Q: What is the target?

A: It is a DUF4827 domain-containing protein from Bacteroidales, possibly just one domain of it. The site combines aromatic side chains on strands with neighbouring loops and short helices.

Q: The target sequence is MKRIHSVIILFSVLLTFATSCKDRMSYSDYLKEERKAIELLIHRNNFSVLETFPKNGVFNENDFYKDPETGVYFNIIDYGDTTKNLVPSEKIFARFSGMYFMKDTVEFSNQTSAMPFEMAFAGPVNNDTKNYYTVPGLAVPLTRVGHNGIVRLIVPFNMGSANDRQQFQPTYYDYVEYRFENQIW

The starting design, a 69-residue minibinder, is MSALEELLDSILDPDDTPEEIAEKLADAVESGASIEEVFRAFRRRRPGLSPGFYAEVAILAEKLVRRRQ

A model of the two together, with the target as the first chain:
Amino acid sequence: MKRIHSVIILFSVLLTFATSCKDRMSYSDYLKEERKAIELLIHRNNFSVLETFPKNGVFNENDFYKDPETGVYFNIIDYGDTTKNLVPSEKIFARFSGMYFMKDTVEFSNQTSAMPFEMAFAGPVNNDTKNYYTVPGLAVPLTRVGHNGIVRLIVPFNMGSANDRQQFQPTYYDYVEYRFENQIW
Amino acid sequence: MSALEELLDSILDPDDTPEEIAEKLADAVESGASIEEVFRAFRRRRPGLSPGFYAEVAILAEKLVRRRQ
């Protein structure tokens, strides 16, 4: 009688400790959840992931090139004017429509605003330069597109805004248009 | 730090919603600064917000400023 009650009480205490130790997600858990969310987005929309940049530079509507250095996915709708280079610290203006998609869908857009999103050019996005960008994922296509370039993006949370990184939330942009400060009339 | 940035520091609350922020930015525009100047000051004082959050604030503030003219 006594031994059975003691075993039941001890087992209950052990179960309580086990459940409380597992409440916190690790960084690797957040990465796993993000990967699942991006894979679901890709499947749900019938996107195709290209592991190499298209040879002729032409994207099919649902193709996304995955940049191996950053993990950012993009489709180039319009290359814009690639004949002039961005210079250091030149302002890049972006107009976009996008969404958070990992939990509930939350849509956003600045296309109807007079005030575009701004970043300063800090070179190609890599581990050395990403912290100079307000949203490094938005700058990844700039090695490929120029003024008036238009892309679609899937941005992992580590390439997002500071808030996106803190909240572990990836973003999808169905439209991003770039304007460069030195090329605006 | 500019006078506009000091003003924004004094009126912005960390827990403000986009609509609450837009009201405060519109109030700052009535003090004589342009909406563009006010929004740039807002970005400098509240860096690191998401692009969607900034977009929502900007759209709401522009709407309020137009209505108050």

How do they meet?

A: The binder's third and fourth helices and their connecting loop lie against target residues including F96, Y100, M115, F117 and N163. Every structure here, like every gain or loss in binding, is a computational estimate rather than a measurement.

Q: What does binder substitution A58M do?

A: It is predicted to diminish binding. A58, in helix 4, only grazes the target's S113 and M115, and with methionine no reliable pose emerges. There may be too little room for a longer side chain.

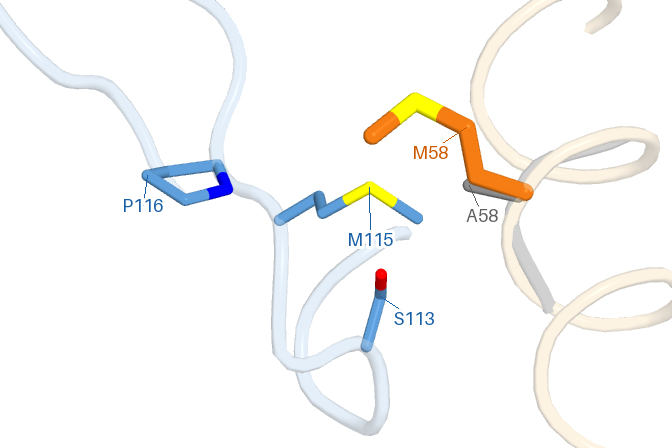
A58M overlaid on the earlier pose near S113, M115 and P116, with the old side chain gray, the new one orange and target residues blue. Each close-up shows one of several predicted models, with close polar atoms joined by dashes; some don't hold up in repeat predictions, and the text doesn't count them.

Q: What about I35V, E36W, G48H and E62Y together?

A: Predicted affinity is lower, and the binder's placement becomes uncertain. In the start, I35 and E62 pack against the target's M115, and E36 brushes it. E62 also hydrogen-bonds to target S113 and A114, and G48 to N163. No single substitution can be blamed.

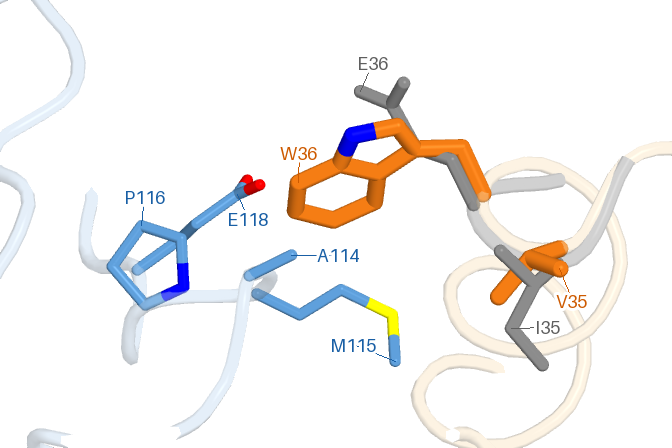
E36W and I35V overlaid on the earlier pose near target M115, P116 and E118.

Q: And R43Q, L49Q, A58L and E62D?

A: This variant is inferior by the score and has no dependable pose. It replaces R43, which touches target F117 and hydrogen-bonds to the E118 backbone, and L49, which skims S161 and N163. Leucine may crowd position 58, or aspartate may fall short of the target's S113, but the effects cannot be separated.

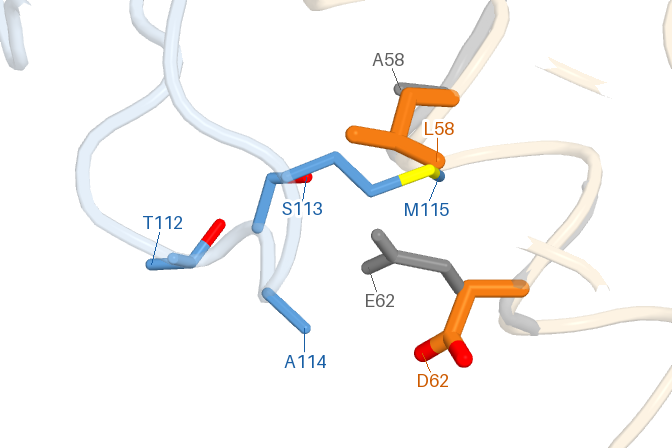
E62D and A58L overlaid on the earlier pose near target S113, A114 and M115.

Q: How does P51D fare?

A: It is expected to hurt. P51, at the beginning of helix 4, nestles against the target's F96, F117 and V135. Aspartate leaves the docking unresolved, plausibly because this nonpolar patch cannot compensate a buried charge.

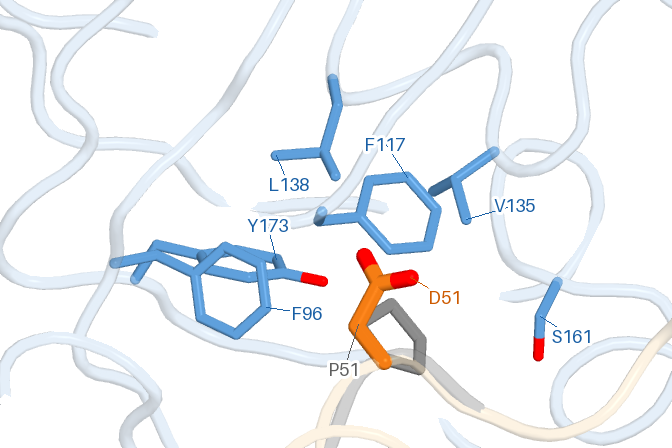
P51D overlaid on the earlier pose among target F96, F117 and V135.

Q: What happens with F39W?

A: The substitution is predicted to be damaging. F39, in helix 3, rests on the target's M115, a favourable pairing of aromatic ring and sulfur-bearing side chain. Tryptophan is also aromatic but may be too large, and it yields no convincing complex.

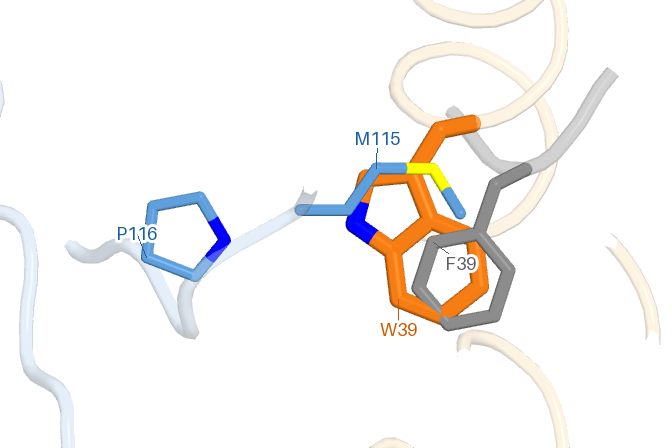
F39W beside target M115 and P116.

Q: What of E36D, G48A, A58E and E62D?

A: Together they are predicted to diminish binding, with no trustworthy placement. Both glutamates near the target's M115 shorten, the loop glycine bonded to target N163 loses flexibility, and position 58 gains a charge. Any of these could contribute.

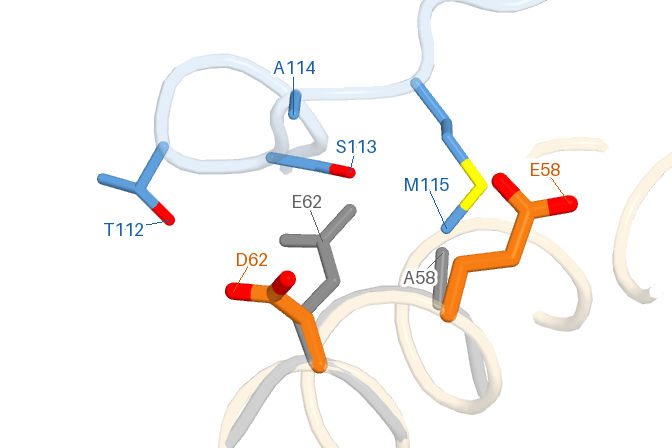
E62D and A58E overlaid on the earlier pose near target S113, A114 and M115.

Q: How about A55L?

A: Predicted affinity drops. A55, in helix 4, packs against the target's N110, while the leucine variant finds no clear pose. A methyl group probably lets the helix approach more closely.

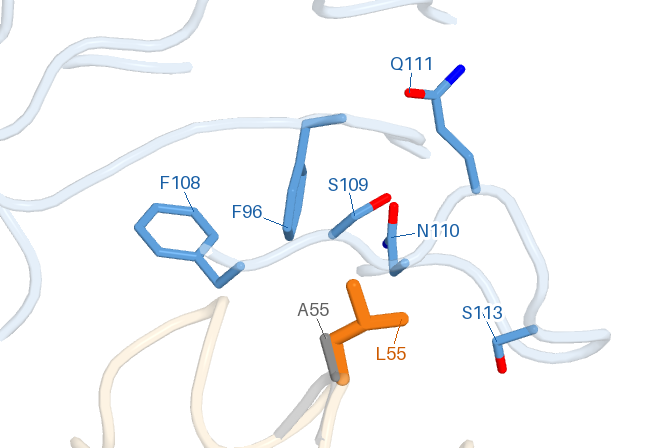
A55L overlaid on the earlier pose near target F96, F108 and N110.

Q: And F39M?

A: It is expected to hurt, so the start remains the running best. The ring that lay against target M115 becomes a flexible chain, and the pose is uncertain. With tryptophan also unfavourable, phenylalanine's particular shape seems to matter.

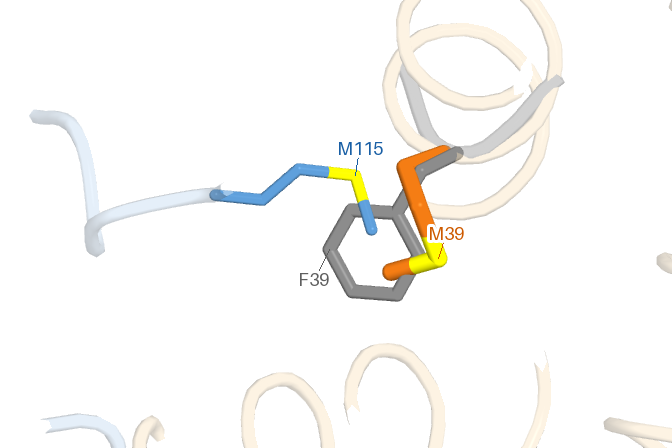
F39M overlaid on the earlier pose beside target M115.

Q: What do D13E, P14D, V38T and R43V do?

A: They are predicted to boost binding greatly, and all four are carried into the new running best. Binder positions 13, 14 and 38 have no persistent target contact before or after. V43 gives up the arginine's contacts with target F117 and E118, while binder A58 now packs against M115. The binder may seat differently, but the contacts neither explain so large a gain nor single out a substitution.

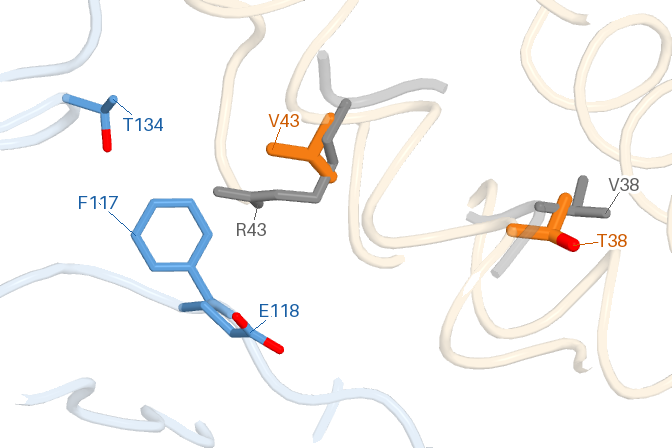
R43V and V38T with target F117, E118 and T134.

Q: On that design, what does G48R do?

A: Predicted affinity is much lower. The arginine keeps the backbone hydrogen bond to target N163 and adds packing against A162, so the contacts do not account for the loss. The loop may need a backbone shape that glycine adopts most easily.

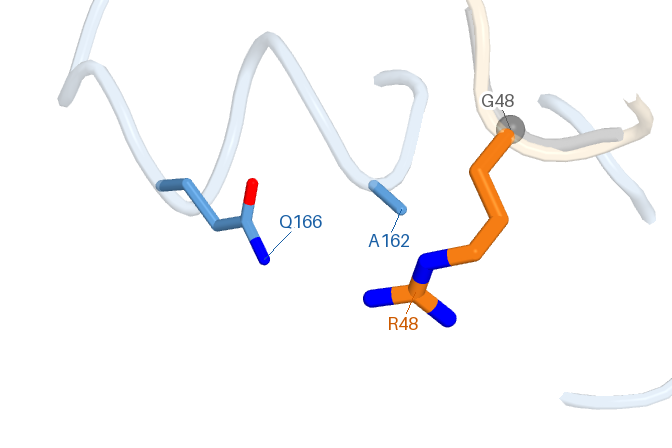
G48R near target A162 and Q166.

Q: What about A58K?

A: It is predicted to be severely damaging. A58 now sits against the target's M115, and lysine leaves no credible pose. As with methionine, length is a likely problem, here compounded by charge.

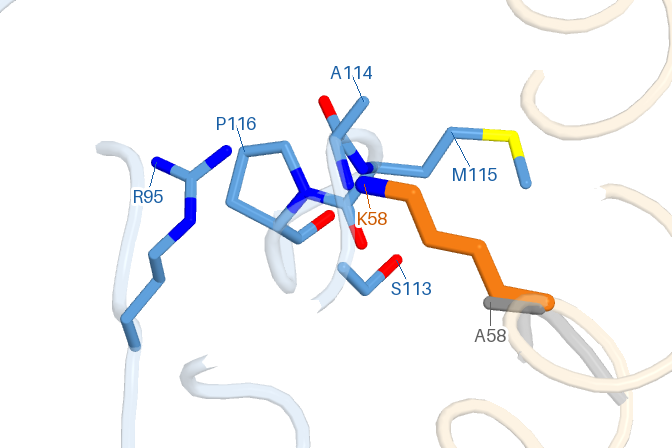
A58K overlaid on the earlier pose near target S113, M115 and P116.

Q: How does P51F fare?

A: The variant is far inferior by the score. In the running best, P51 touches the target's F96 and V135, whereas phenylalanine cannot be placed with confidence. Being nonpolar is apparently not enough, and proline's compact, rigid ring may be what fits.

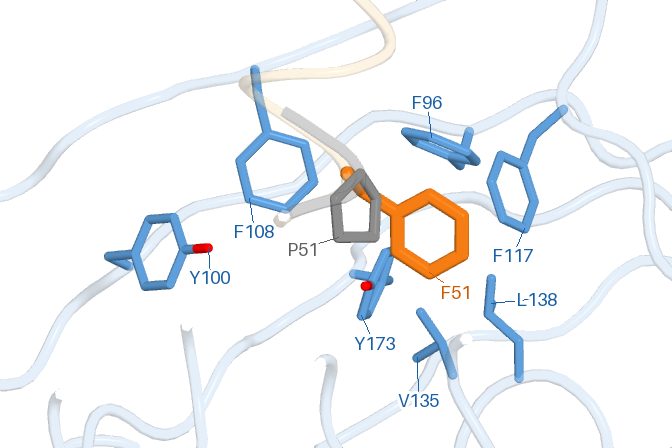
P51F among target F96, F117 and V135.

Q: And G52Y?

A: It is expected to hurt badly. G52, in helix 4, only just reaches the target's F108, and tyrosine gives no settled complex. That light contact may reflect a close backbone approach with no space for a ring.

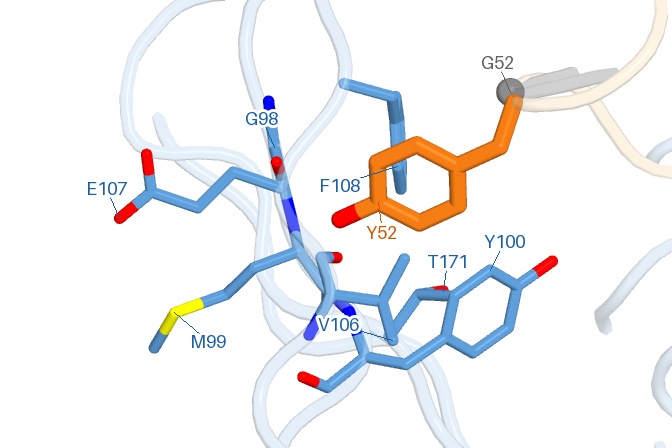
G52Y overlaid on the earlier pose near target Y100, V106 and F108.

Q: What happens with A58W?

A: Predicted affinity falls sharply. The binder adopts a different pose, with tryptophan against the target's F121, P124 and T143 instead of alanine against M115. These new contacts probably reflect displacement from a spot too tight for the large ring.

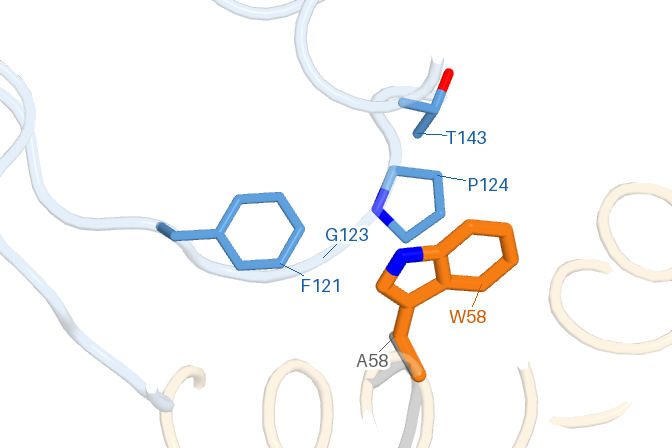
A58W near target F121, P124 and T143, with the old binder overlaid on the new pose.

Q: What of R40L, S50D, P51W and G52I?

A: The set is predicted to diminish binding greatly, and no reliable pose remains. It removes R40's salt bridge to target E118, along with its proximity to the like-charged K91, and replaces S50, which hydrogen-bonds to Y100. It also adds bulk at binder positions 51 and 52, facing target F96 and F108. The individual costs are unknown.

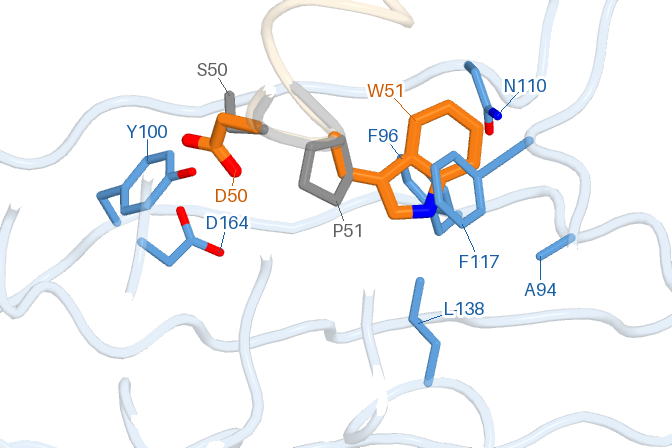
P51W and S50D overlaid on the earlier pose near target F96, Y100 and D164.

Q: How about P51K?

A: It is predicted to be highly damaging. Proline's packing on target F96 and V135 gives way to an undetermined pose. Acidic, basic and aromatic replacements have all scored lower, suggesting that this position needs proline's shape as well as its nonpolar character.

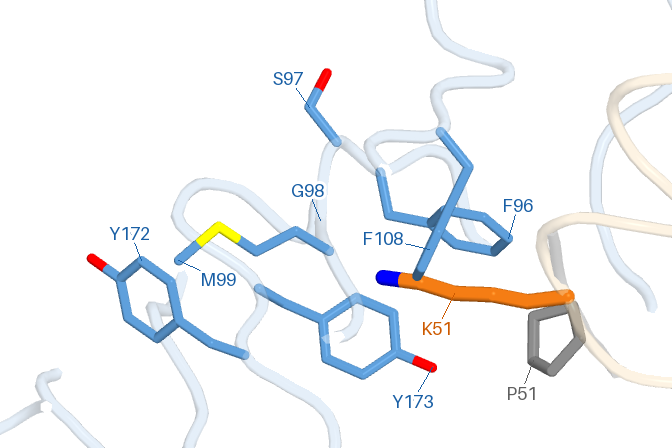
P51K overlaid on the earlier pose near target F96, F108 and Y173.

Q: What does I59G do?

A: It is predicted to be advantageous and joins the running best. I59, in helix 4, was only brushing the target's S109, T112 and S113, and glycine makes no lasting contact. Elsewhere, binder S50 now packs against target Y100, and the G52 backbone hydrogen-bonds to it. Although glycine usually destabilizes helices, removing bulk beside this polar stretch may let the helix settle closer.

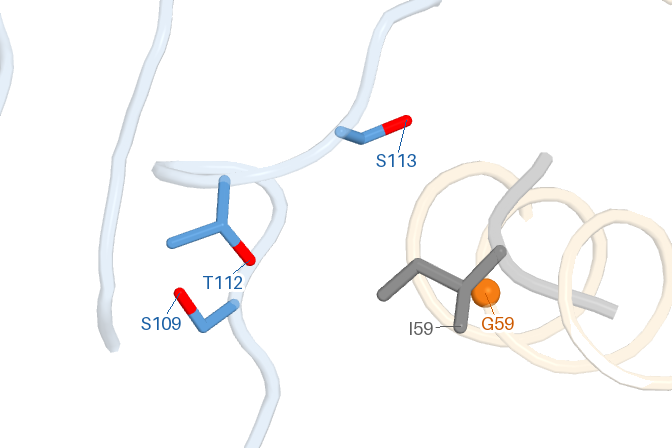
I59G beside target S109, T112 and S113.

Q: And E56L?

A: Predicted affinity is higher, and the substitution is kept. E56, in helix 4, had no consistent target contact, but leucine packs against F108, and binder L49 gains a backbone hydrogen bond to target S161. A nonpolar side chain probably suits the aromatic ring better than a carboxylate does.

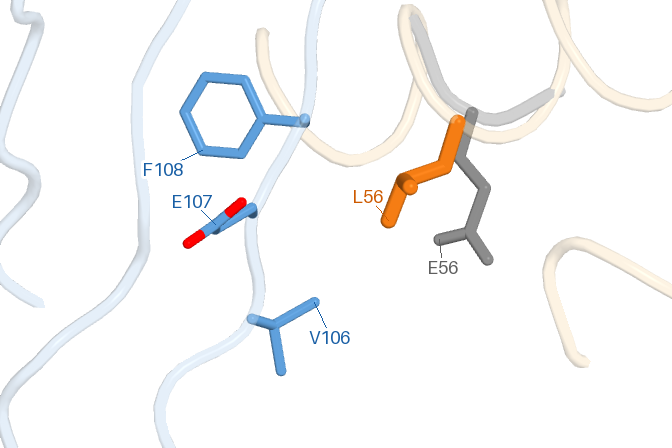
E56L near target V106, E107 and F108.

Q: Which design is best overall?

A: The one carrying D13E, P14D, V38T, R43V, E56L and I59G. It is far superior to the start by the score, and its interface is predicted with confidence.

Its sequence is MSALEELLDSILEDDDTPEEIAEKLADAVESGASIEETFRAFVRRRPGLSPGFYALVAGLAEKLVRRRQ

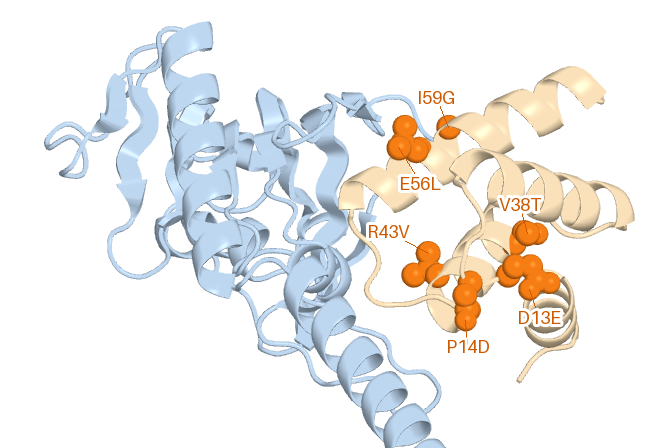
The final complex, with the target pale blue, the binder pale orange and side chains that differ from the start as orange spheres.

Q: What does this target want from a binder?

A: The predictions favor close nonpolar packing edged by hydrogen bonds. The target's M115 is surrounded by binder I35, F39, A58 and E62, with phenylalanine preferred at 39 and alanine at 58. Target F96, F108 and F117 are covered by binder P51, Y54, A55 and L56, favoring proline at 51, a small residue at 55 and leucine over glutamate at 56.

Glycine is favored at binder positions 48, 52 and 59. The backbones of G48 and L49 bond to target N163 and S161, and those of G52 and F53 to Y100. Binder S50 bonds to target Y100 and D164, E62 to S113 and A114, and R40 pairs with E118, though none of these three side chains is tested alone.

The predictions argue against added bulk at 48, 51, 52, 55 and 58, and against charge at 51 or 58. Extra contacts there need not help, whereas trimming the side chain at 59 is expected to.